Engineer: The target is a glyoxalase-like domain-containing protein from Actinomycetes, possibly just one domain of it. The site spans several strands and the loops around them, and the binder is a 68-residue minibinder.

Target sequence: MAHIGSVVLKVADARRAAEFWTRTLDYELVNGPIGDESPVLAPKDGNGPTITLDEDDRTHLDLHVTGEAALRAEVERLIGLGAVRVPWTYPPGAGFVVLADTEGNAFCVVDTGQN

Starting binder: QKKKTKLDKYMERKLEALVEISDSEEEVEKKFEAFFEEYLGAPNPVKRRMKRIKKKYKKKFKKKLAKQ

Folding the sequences together gives this model.
Amino acid sequence: MAHIGSVVLKVADARRAAEFWTRTLDYELVNGPIGDESPVLAPKDGNGPTITLDEDDRTHLDLHVTGEAALRAEVERLIGLGAVRVPWTYPPGAGFVVLADTEGNAFCVVDTGQN
Amino acid sequence: QKKKTKLDKYMERKLEALVEISDSEEEVEKKFEAFFEEYLGAPNPVKRRMKRIKKKYKKKFKKKLAKQ
């Protein structure tokens, strides 16, 4: 069964948002705000999902599972509950699936066991 | 003894090809940027894995230039 691994927030200015959120929550930046990657904030006590600040994607949940078989099984279970696949161009061995919930909100299920 | 995944093999094949045809750091940076454009919306764990492989092939390219 999946768990919430990250809350992905759509932001206009990821550096500004990181300053706000690390001052708002007891969270710290775990990959620097410098570079071409979305910043990731993690709880300092290790309890809870990360927050990913994304300038290029919409706000959504990333659900995590461990293992390719677990990913396939969880996606099938979620579709049986009413989720639908969202068209997406995957690289071979992508290790994630994009779905929409019953309300049309896109979310991802990600196999984090690949390291 | 880490096994390569399908994603690893795909990434390595694509980036190796770009390294082979590039003759300058500017050229390889532009080609890598264009290749990664399609994956900007991927989940962060997937992008981090891709970035590790990207760094490996940037080092490989620098070694190629040093042999000139």

How do they meet?

Analyst: The binder's first helix lies against target Pro91, Pro92 and Gly93, a binder loop covers target Phe96, Cys108 and Val110, and the third helix reaches target Glu37. All structures and outcomes here come from predicting and scoring complexes, not from measurement.

Engineer: The first trial changes the binder by p.Arg49Tyr. What happens?

Analyst: Arg49, in the third helix, only grazes target Gln114 and Asn115. The variant is inferior to the start by the score and cannot be placed reliably on the target. Such faint contacts do not explain the loss.

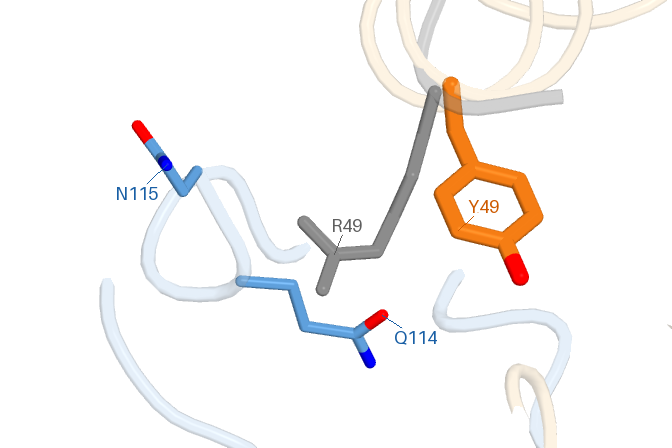
The change p.Arg49Tyr is overlaid on the earlier pose near target Gln114 and Asn115, with the old side chain gray, the new one orange and target residues blue. Only one of the repeated predictions is pictured each time, with dashes for its possible hydrogen bonds; the text counts only contacts that most of the models share.

Engineer: What about p.Tyr10Ala/p.Lys47Tyr/p.Arg52Lys?

Analyst: Tyr10, in the first helix, rests on target Pro91 and Pro92. In the third helix, Lys47 brushes target Asp54 and Arg52 has no stable partner. This combination is far inferior by the score, with an uncertain binding mode. Losing an aromatic ring against the prolines may matter, but no change is isolated.

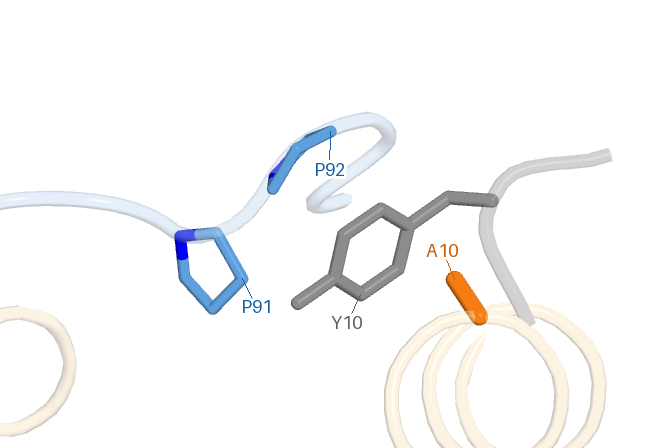
The change p.Tyr10Ala is shown with target Pro91 and Pro92.

Engineer: And p.Glu38Val, in the binder's loop?

Analyst: Glu38 makes only marginal contact with target Trp88. Valine is superior by the score, and this design becomes the running best. Val38 sits against target Thr89, which suggests that a compact nonpolar group suits this spot better than a carboxylate.

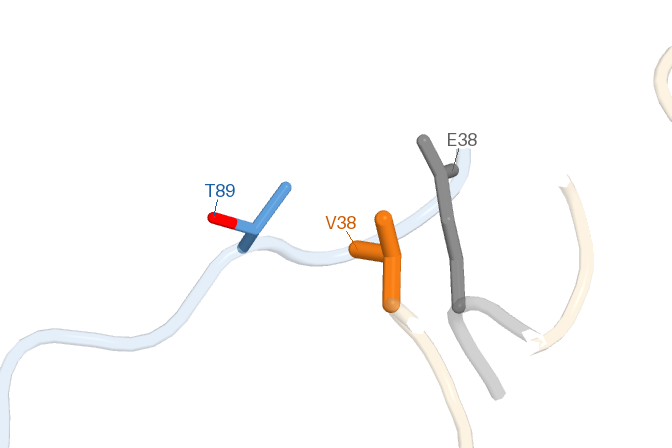
The change p.Glu38Val is shown beside target Thr89.

Engineer: On that background, how does p.Leu40Tyr/p.Asn44Trp fare?

Analyst: Loop residue Leu40 touches target Asp56, while Asn44, at the start of the third helix, meets target Thr52 on a strand. By the score, the pair is far inferior to the running best, and no dependable complex emerges. Either larger ring could crowd the interface.

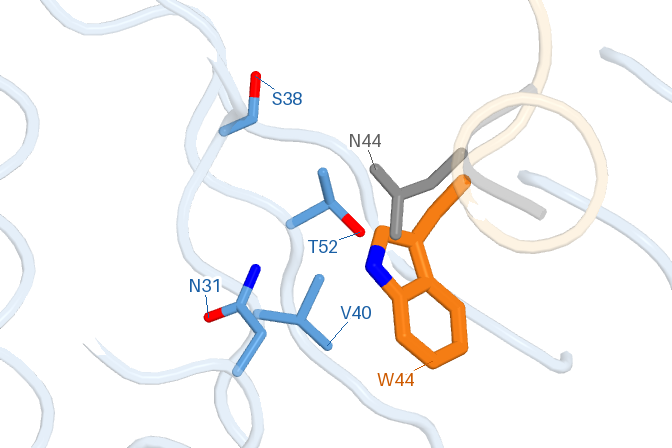
The change p.Asn44Trp appears among target Asn31, Ser38, Val40 and Thr52.

Engineer: What does p.Asn44Ala/p.Lys55Arg do?

Analyst: Asn44 lies against target Thr52, and Lys55, further along the third helix, has no lasting contact. The result is far superior by the score, so both changes carry forward. Ala44 still meets target Thr52, and its backbone hydrogen-bonds to target Asp62. Arg55 forms a salt bridge with target Glu37 and a hydrogen bond to the backbone of target Ile34.

Elsewhere, binder Pro45 gains contact with target Val110 and binder Lys47 pairs with target Asp57, although binder Val38 leaves target Thr89. Alanine may let the helix settle closer while arginine secures it further along, but their contributions cannot be separated.

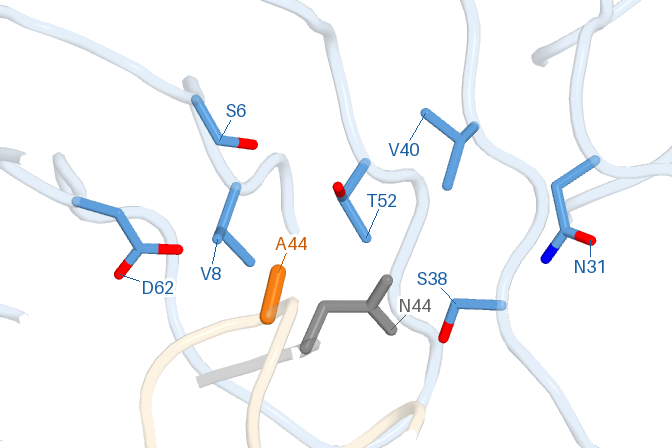
The change p.Asn44Ala is shown with target residues including Val8, Val40, Thr52 and Asp62.

Engineer: How about p.Tyr39Phe/p.Gly41Glu/p.Pro43Val, all in the loop?

Analyst: Tyr39 leans on target Trp88 and Pro91. Gly41 skims target Asp57, His60, Trp88 and Cys108, and Pro43 nestles against target Phe96, Cys108 and Val110. The trio is far inferior by the score, and its placement is unresolved. Glycine permits unusual backbone angles and proline restricts them, so replacing them could reshape the loop.

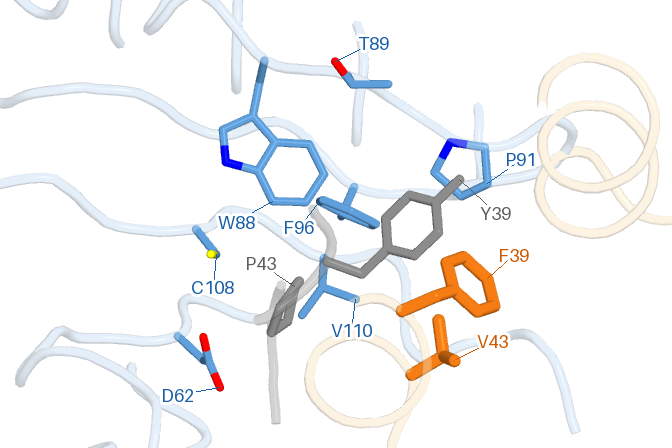
The changes p.Tyr39Phe/p.Pro43Val are overlaid on the earlier pose near target Trp88, Pro91, Phe96, Cys108 and Val110.

Engineer: And p.Tyr39Phe/p.Pro43Asp?

Analyst: Tyr39 and Pro43 start from those same largely nonpolar contacts, and binder Gly41 stays. This variant is also far inferior by the score, without a trustworthy pose. Burying a charge against target Phe96 and Val110 would probably be costly, though the tyrosine change may contribute too.

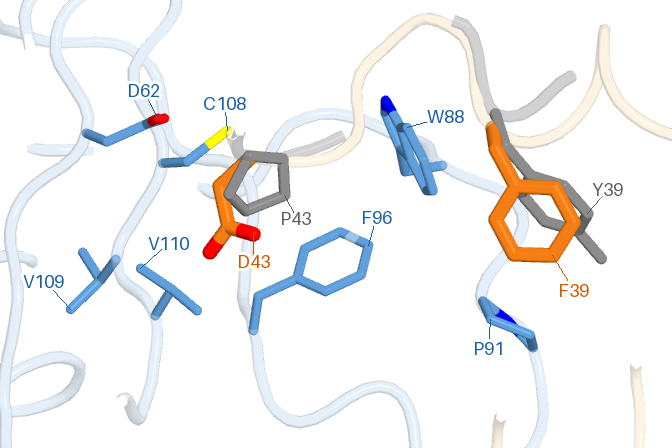
The changes p.Tyr39Phe/p.Pro43Asp are overlaid on the earlier pose near target Trp88, Pro91, Phe96, Cys108 and Val110.

Engineer: What comes of reversing a charge with p.Lys6Glu?

Analyst: Lys6, in the first helix, lies along target Pro92 and Gly93. The variant is about level by the score, and the running best keeps lysine. Glu6 touches the same residues, so this contact seems indifferent to the sign of the charge.

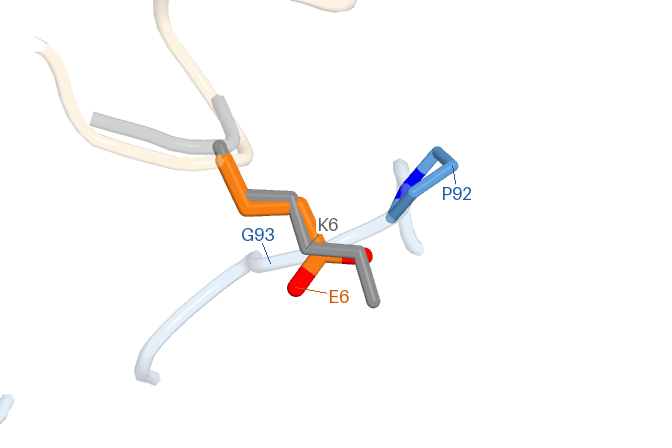
The change p.Lys6Glu is shown beside target Pro92 and Gly93.

Engineer: What is the effect of p.Ala44Ile?

Analyst: Ala44 touches target Thr52 and bonds through its backbone to target Asp62. Isoleucine proves far inferior by the score, leaving the binder with no convincing placement. Its branched side chain is probably too bulky for a close approach to the strands.

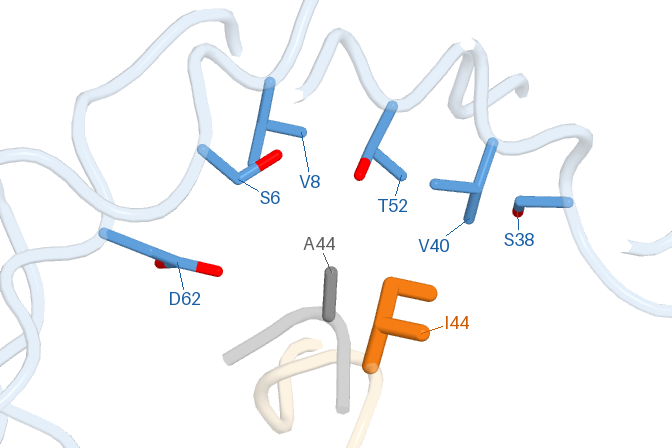
The change p.Ala44Ile appears with target residues including Val8, Val40, Thr52 and Asp62.

Engineer: And p.Pro43Val alone?

Analyst: Pro43 occupies the patch formed by target Phe96, Cys108 and Val110. By the score, valine is far inferior, and the complex becomes uncertain. Since valine is also nonpolar, the proline's ring shape or backbone constraint seems to matter.

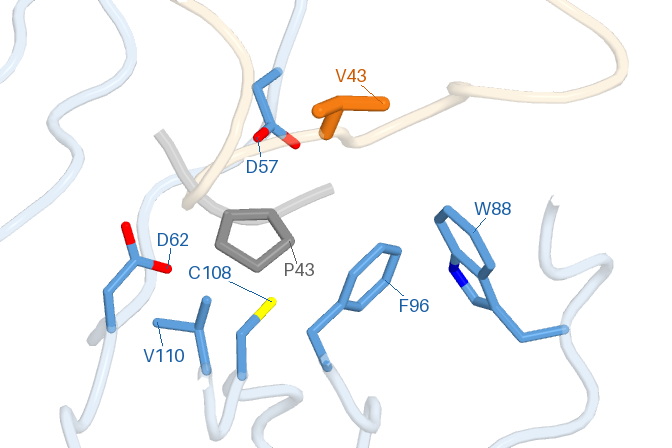
The change p.Pro43Val is overlaid on the earlier pose with target residues including Phe96, Cys108 and Val110.

Engineer: How does p.Leu7Met/p.Tyr10His/p.Arg55Pro compare?

Analyst: In the first helix, Leu7 touches target Pro91, and Tyr10 covers target Pro91 and Pro92. Arg55 engages target Ile34 and Glu37. The set is far inferior by the score and yields no reliable arrangement. Proline cannot form the salt bridge and may break the third helix, but the other changes could share the blame.

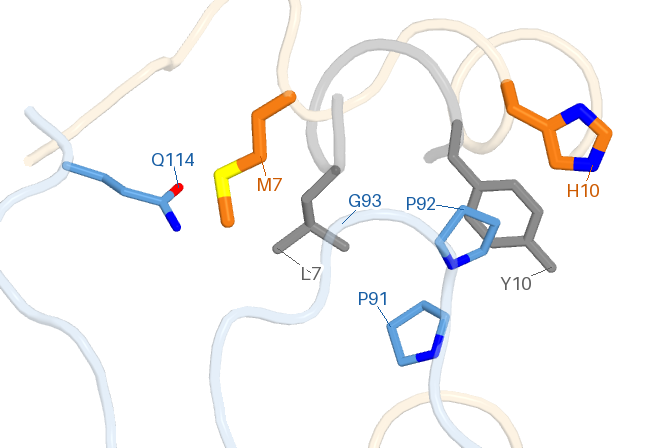
The changes p.Leu7Met/p.Tyr10His are overlaid on the earlier pose near target Pro91, Pro92, Gly93 and Gln114.

Engineer: What about p.Tyr39Phe by itself?

Analyst: Tyr39 spans target Trp88 and Pro91, and the change removes just its hydroxyl. The design is far inferior by the score. Phe39 retains target Pro91, but both it and binder Ala42 lose target Trp88. The hydroxyl may help position the loop, although no hydrogen-bond partner is evident. This change could also account for much of the loss in the earlier combinations containing it.

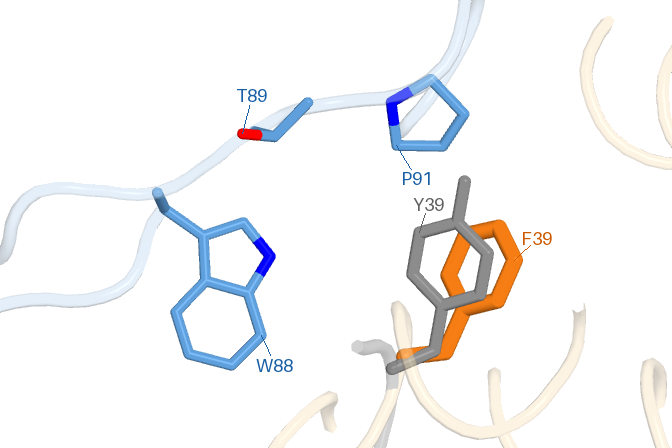
The change p.Tyr39Phe is shown with target Trp88, Thr89 and Pro91.

Engineer: Where does p.Lys6His/p.Lys51Val/p.Lys54Ala land?

Analyst: Lys6 touches target Pro92 and Gly93. In the third helix, Lys51 lies across target Asp36 and Glu37, hydrogen-bonding to the aspartate's backbone, and Lys54 forms a salt bridge with that aspartate. The variant comes out far inferior by the score, its position in doubt. Removing two positive charges beside an acidic loop is a plausible cause.

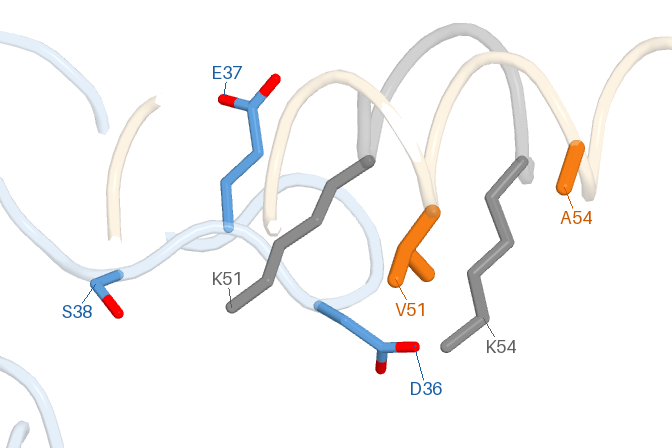
The changes p.Lys51Val/p.Lys54Ala appear beside target Asp36, Glu37 and Ser38.

Engineer: And p.Lys54Tyr?

Analyst: Lys54 pairs with target Asp36. Tyrosine there is far inferior by the score. It finds no steady partner, and binder Lys6, Pro45 and Lys51 lose their packing against target Pro92, Val110 and Glu37, respectively. The salt bridge may therefore help hold the whole binder in register.

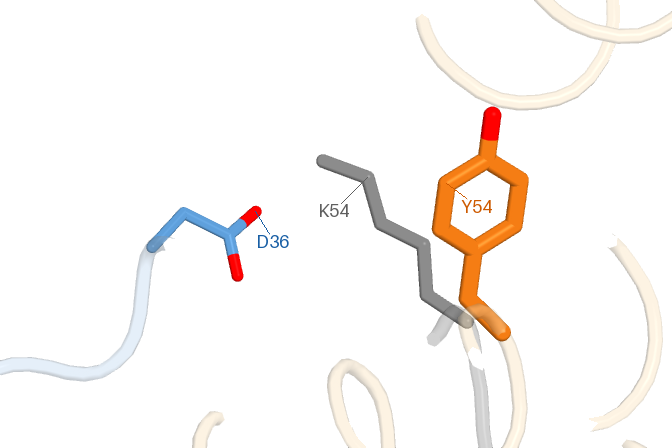
The change p.Lys54Tyr is shown beside target Asp36.

Engineer: What happens with p.Tyr10Asn/p.Tyr39Trp/p.Leu40Tyr?

Analyst: Tyr10 rests on target Pro91 and Pro92, Tyr39 meets target Trp88 and Pro91, and Leu40 now only brushes target Asp56 and Asp57. By the score this is far inferior, with no credible pose. Removing one ring and enlarging two loop residues may spoil the fit, though the individual effects are unknown.

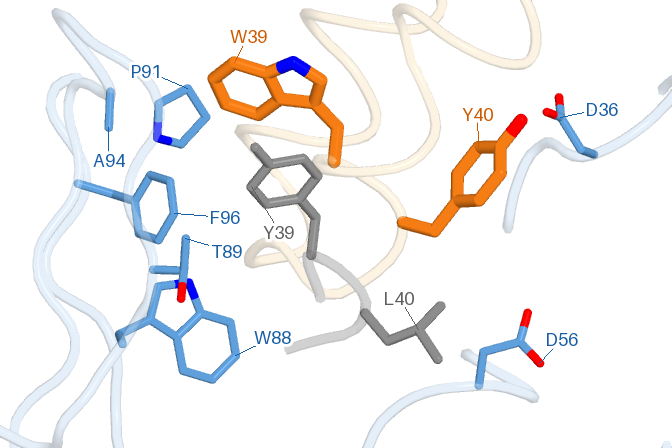
The changes p.Tyr39Trp/p.Leu40Tyr appear with target residues including Asp56, Trp88, Pro91 and Phe96.

Engineer: How about p.Leu40Ile/p.Pro45Ile/p.Lys58Arg?

Analyst: Leu40 grazes target Asp56 and Asp57. In the third helix, Pro45 touches target Val110 and Lys58 has no consistent contact. The combination is superior by the score and becomes the running best. Ile40 settles against both aspartates, Ile45 reaches target Asn115 as well as Val110, and Arg58 still lacks a partner. Fuller packing by the isoleucines is a reasonable explanation, but no single change can take the credit.

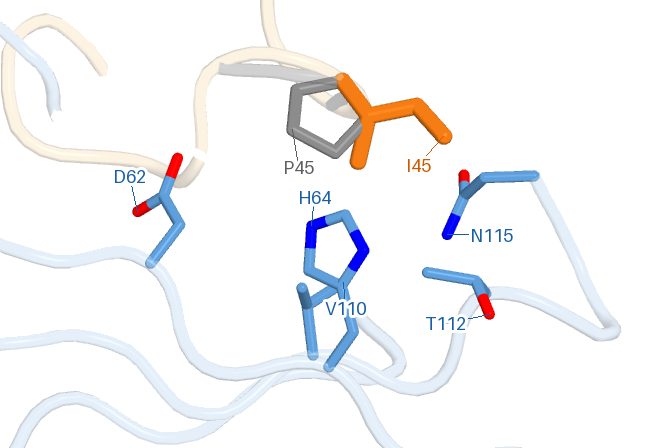
The change p.Pro45Ile is shown with target residues including Val110, Thr112 and Asn115.

Engineer: What does p.Glu26Lys do?

Analyst: Glu26, in the second helix, makes no regular contact with the target. The two designs are comparable by the score, so the running best stands. Lys26 finds no partner either. Binder Met11 loses contact with target Pro91, apparently at little cost.

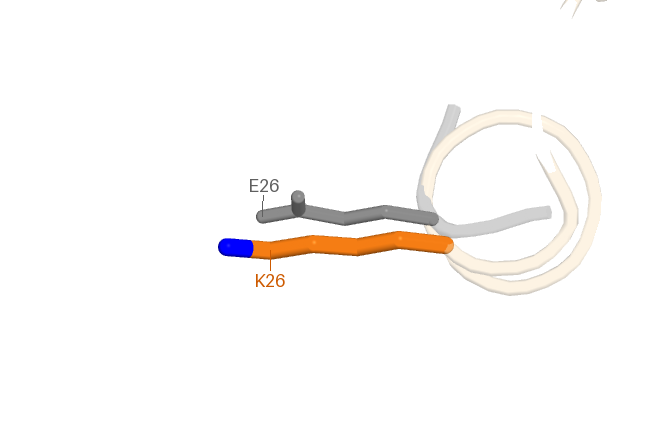
The change p.Glu26Lys is shown with no target residue near enough to draw.

Engineer: And p.Ala44Leu?

Analyst: Ala44 sits against target Thr52 with its backbone bonded to target Asp62. Leucine is far inferior by the score. It keeps both interactions and adds target Val40, while binder Ile45 gains target Thr112 and binder Met11 loses target Pro91. Those contacts alone do not explain so large a drop. Extra bulk may shift how the helix sits, which would also fit the isoleucine result at this position.

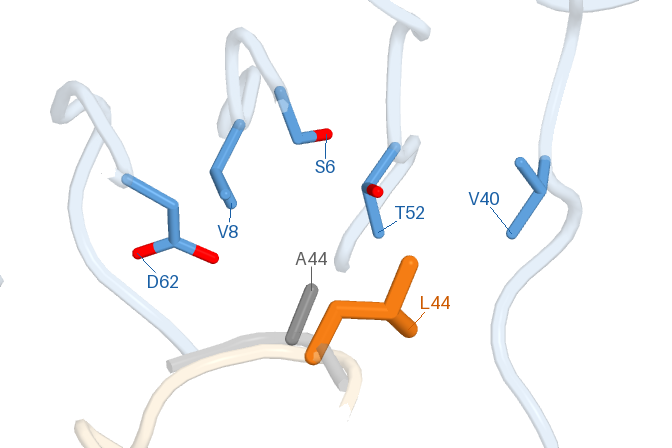
The change p.Ala44Leu appears among target Ser6, Val8, Val40, Thr52 and Asp62.

Engineer: Which design is best overall?

Analyst: The one carrying p.Glu38Val/p.Leu40Ile/p.Asn44Ala/p.Pro45Ile/p.Lys55Arg/p.Lys58Arg. It is far superior to the start by the score, and its interface is predicted with confidence.

Final binder: QKKKTKLDKYMERKLEALVEISDSEEEVEKKFEAFFEVYIGAPAIVKRRMKRIKRKYRKKFKKKLAKQ

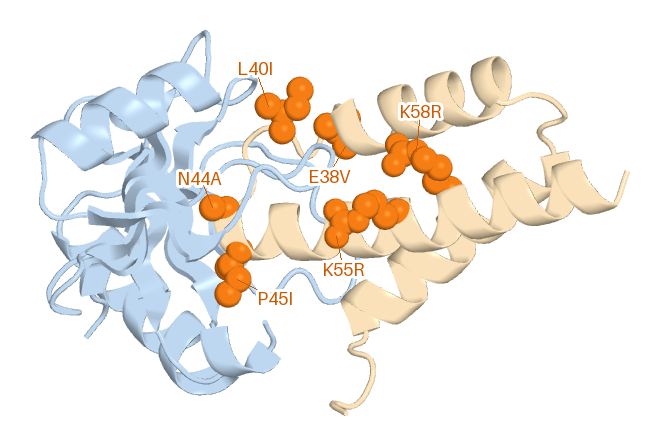
The whole final complex shows the target in pale blue and the binder in pale orange, with side chains that differ from the start as orange spheres.

Engineer: So what does this target want from a binder?

Analyst: The predictions favor a closely fitted center: tyrosine at binder position 39 against target Trp88 and Pro91, proline at 43 on target Phe96, Cys108 and Val110, and a small alanine at 44 beside target Thr52 and Asp62. Isoleucines at binder positions 40 and 45 flank it, though their support comes from a combined change.

On one side, binder Leu7 and Tyr10 offer nonpolar surface to the target's proline-bearing loop. On the other, the models favor positive side chains facing acidic ones: binder Lys47 with target Asp54 and Asp57, and binder Lys51, Lys54 and Arg55 along target Asp36 and Glu37.

The predictions argue against bulk at binder position 44, replacing Pro43, removing the Tyr39 hydroxyl or giving up the Lys54 salt bridge. Charge reversals at binder positions 6 and 26 make little difference, whereas even a conservative change at the center can sharply weaken predicted binding.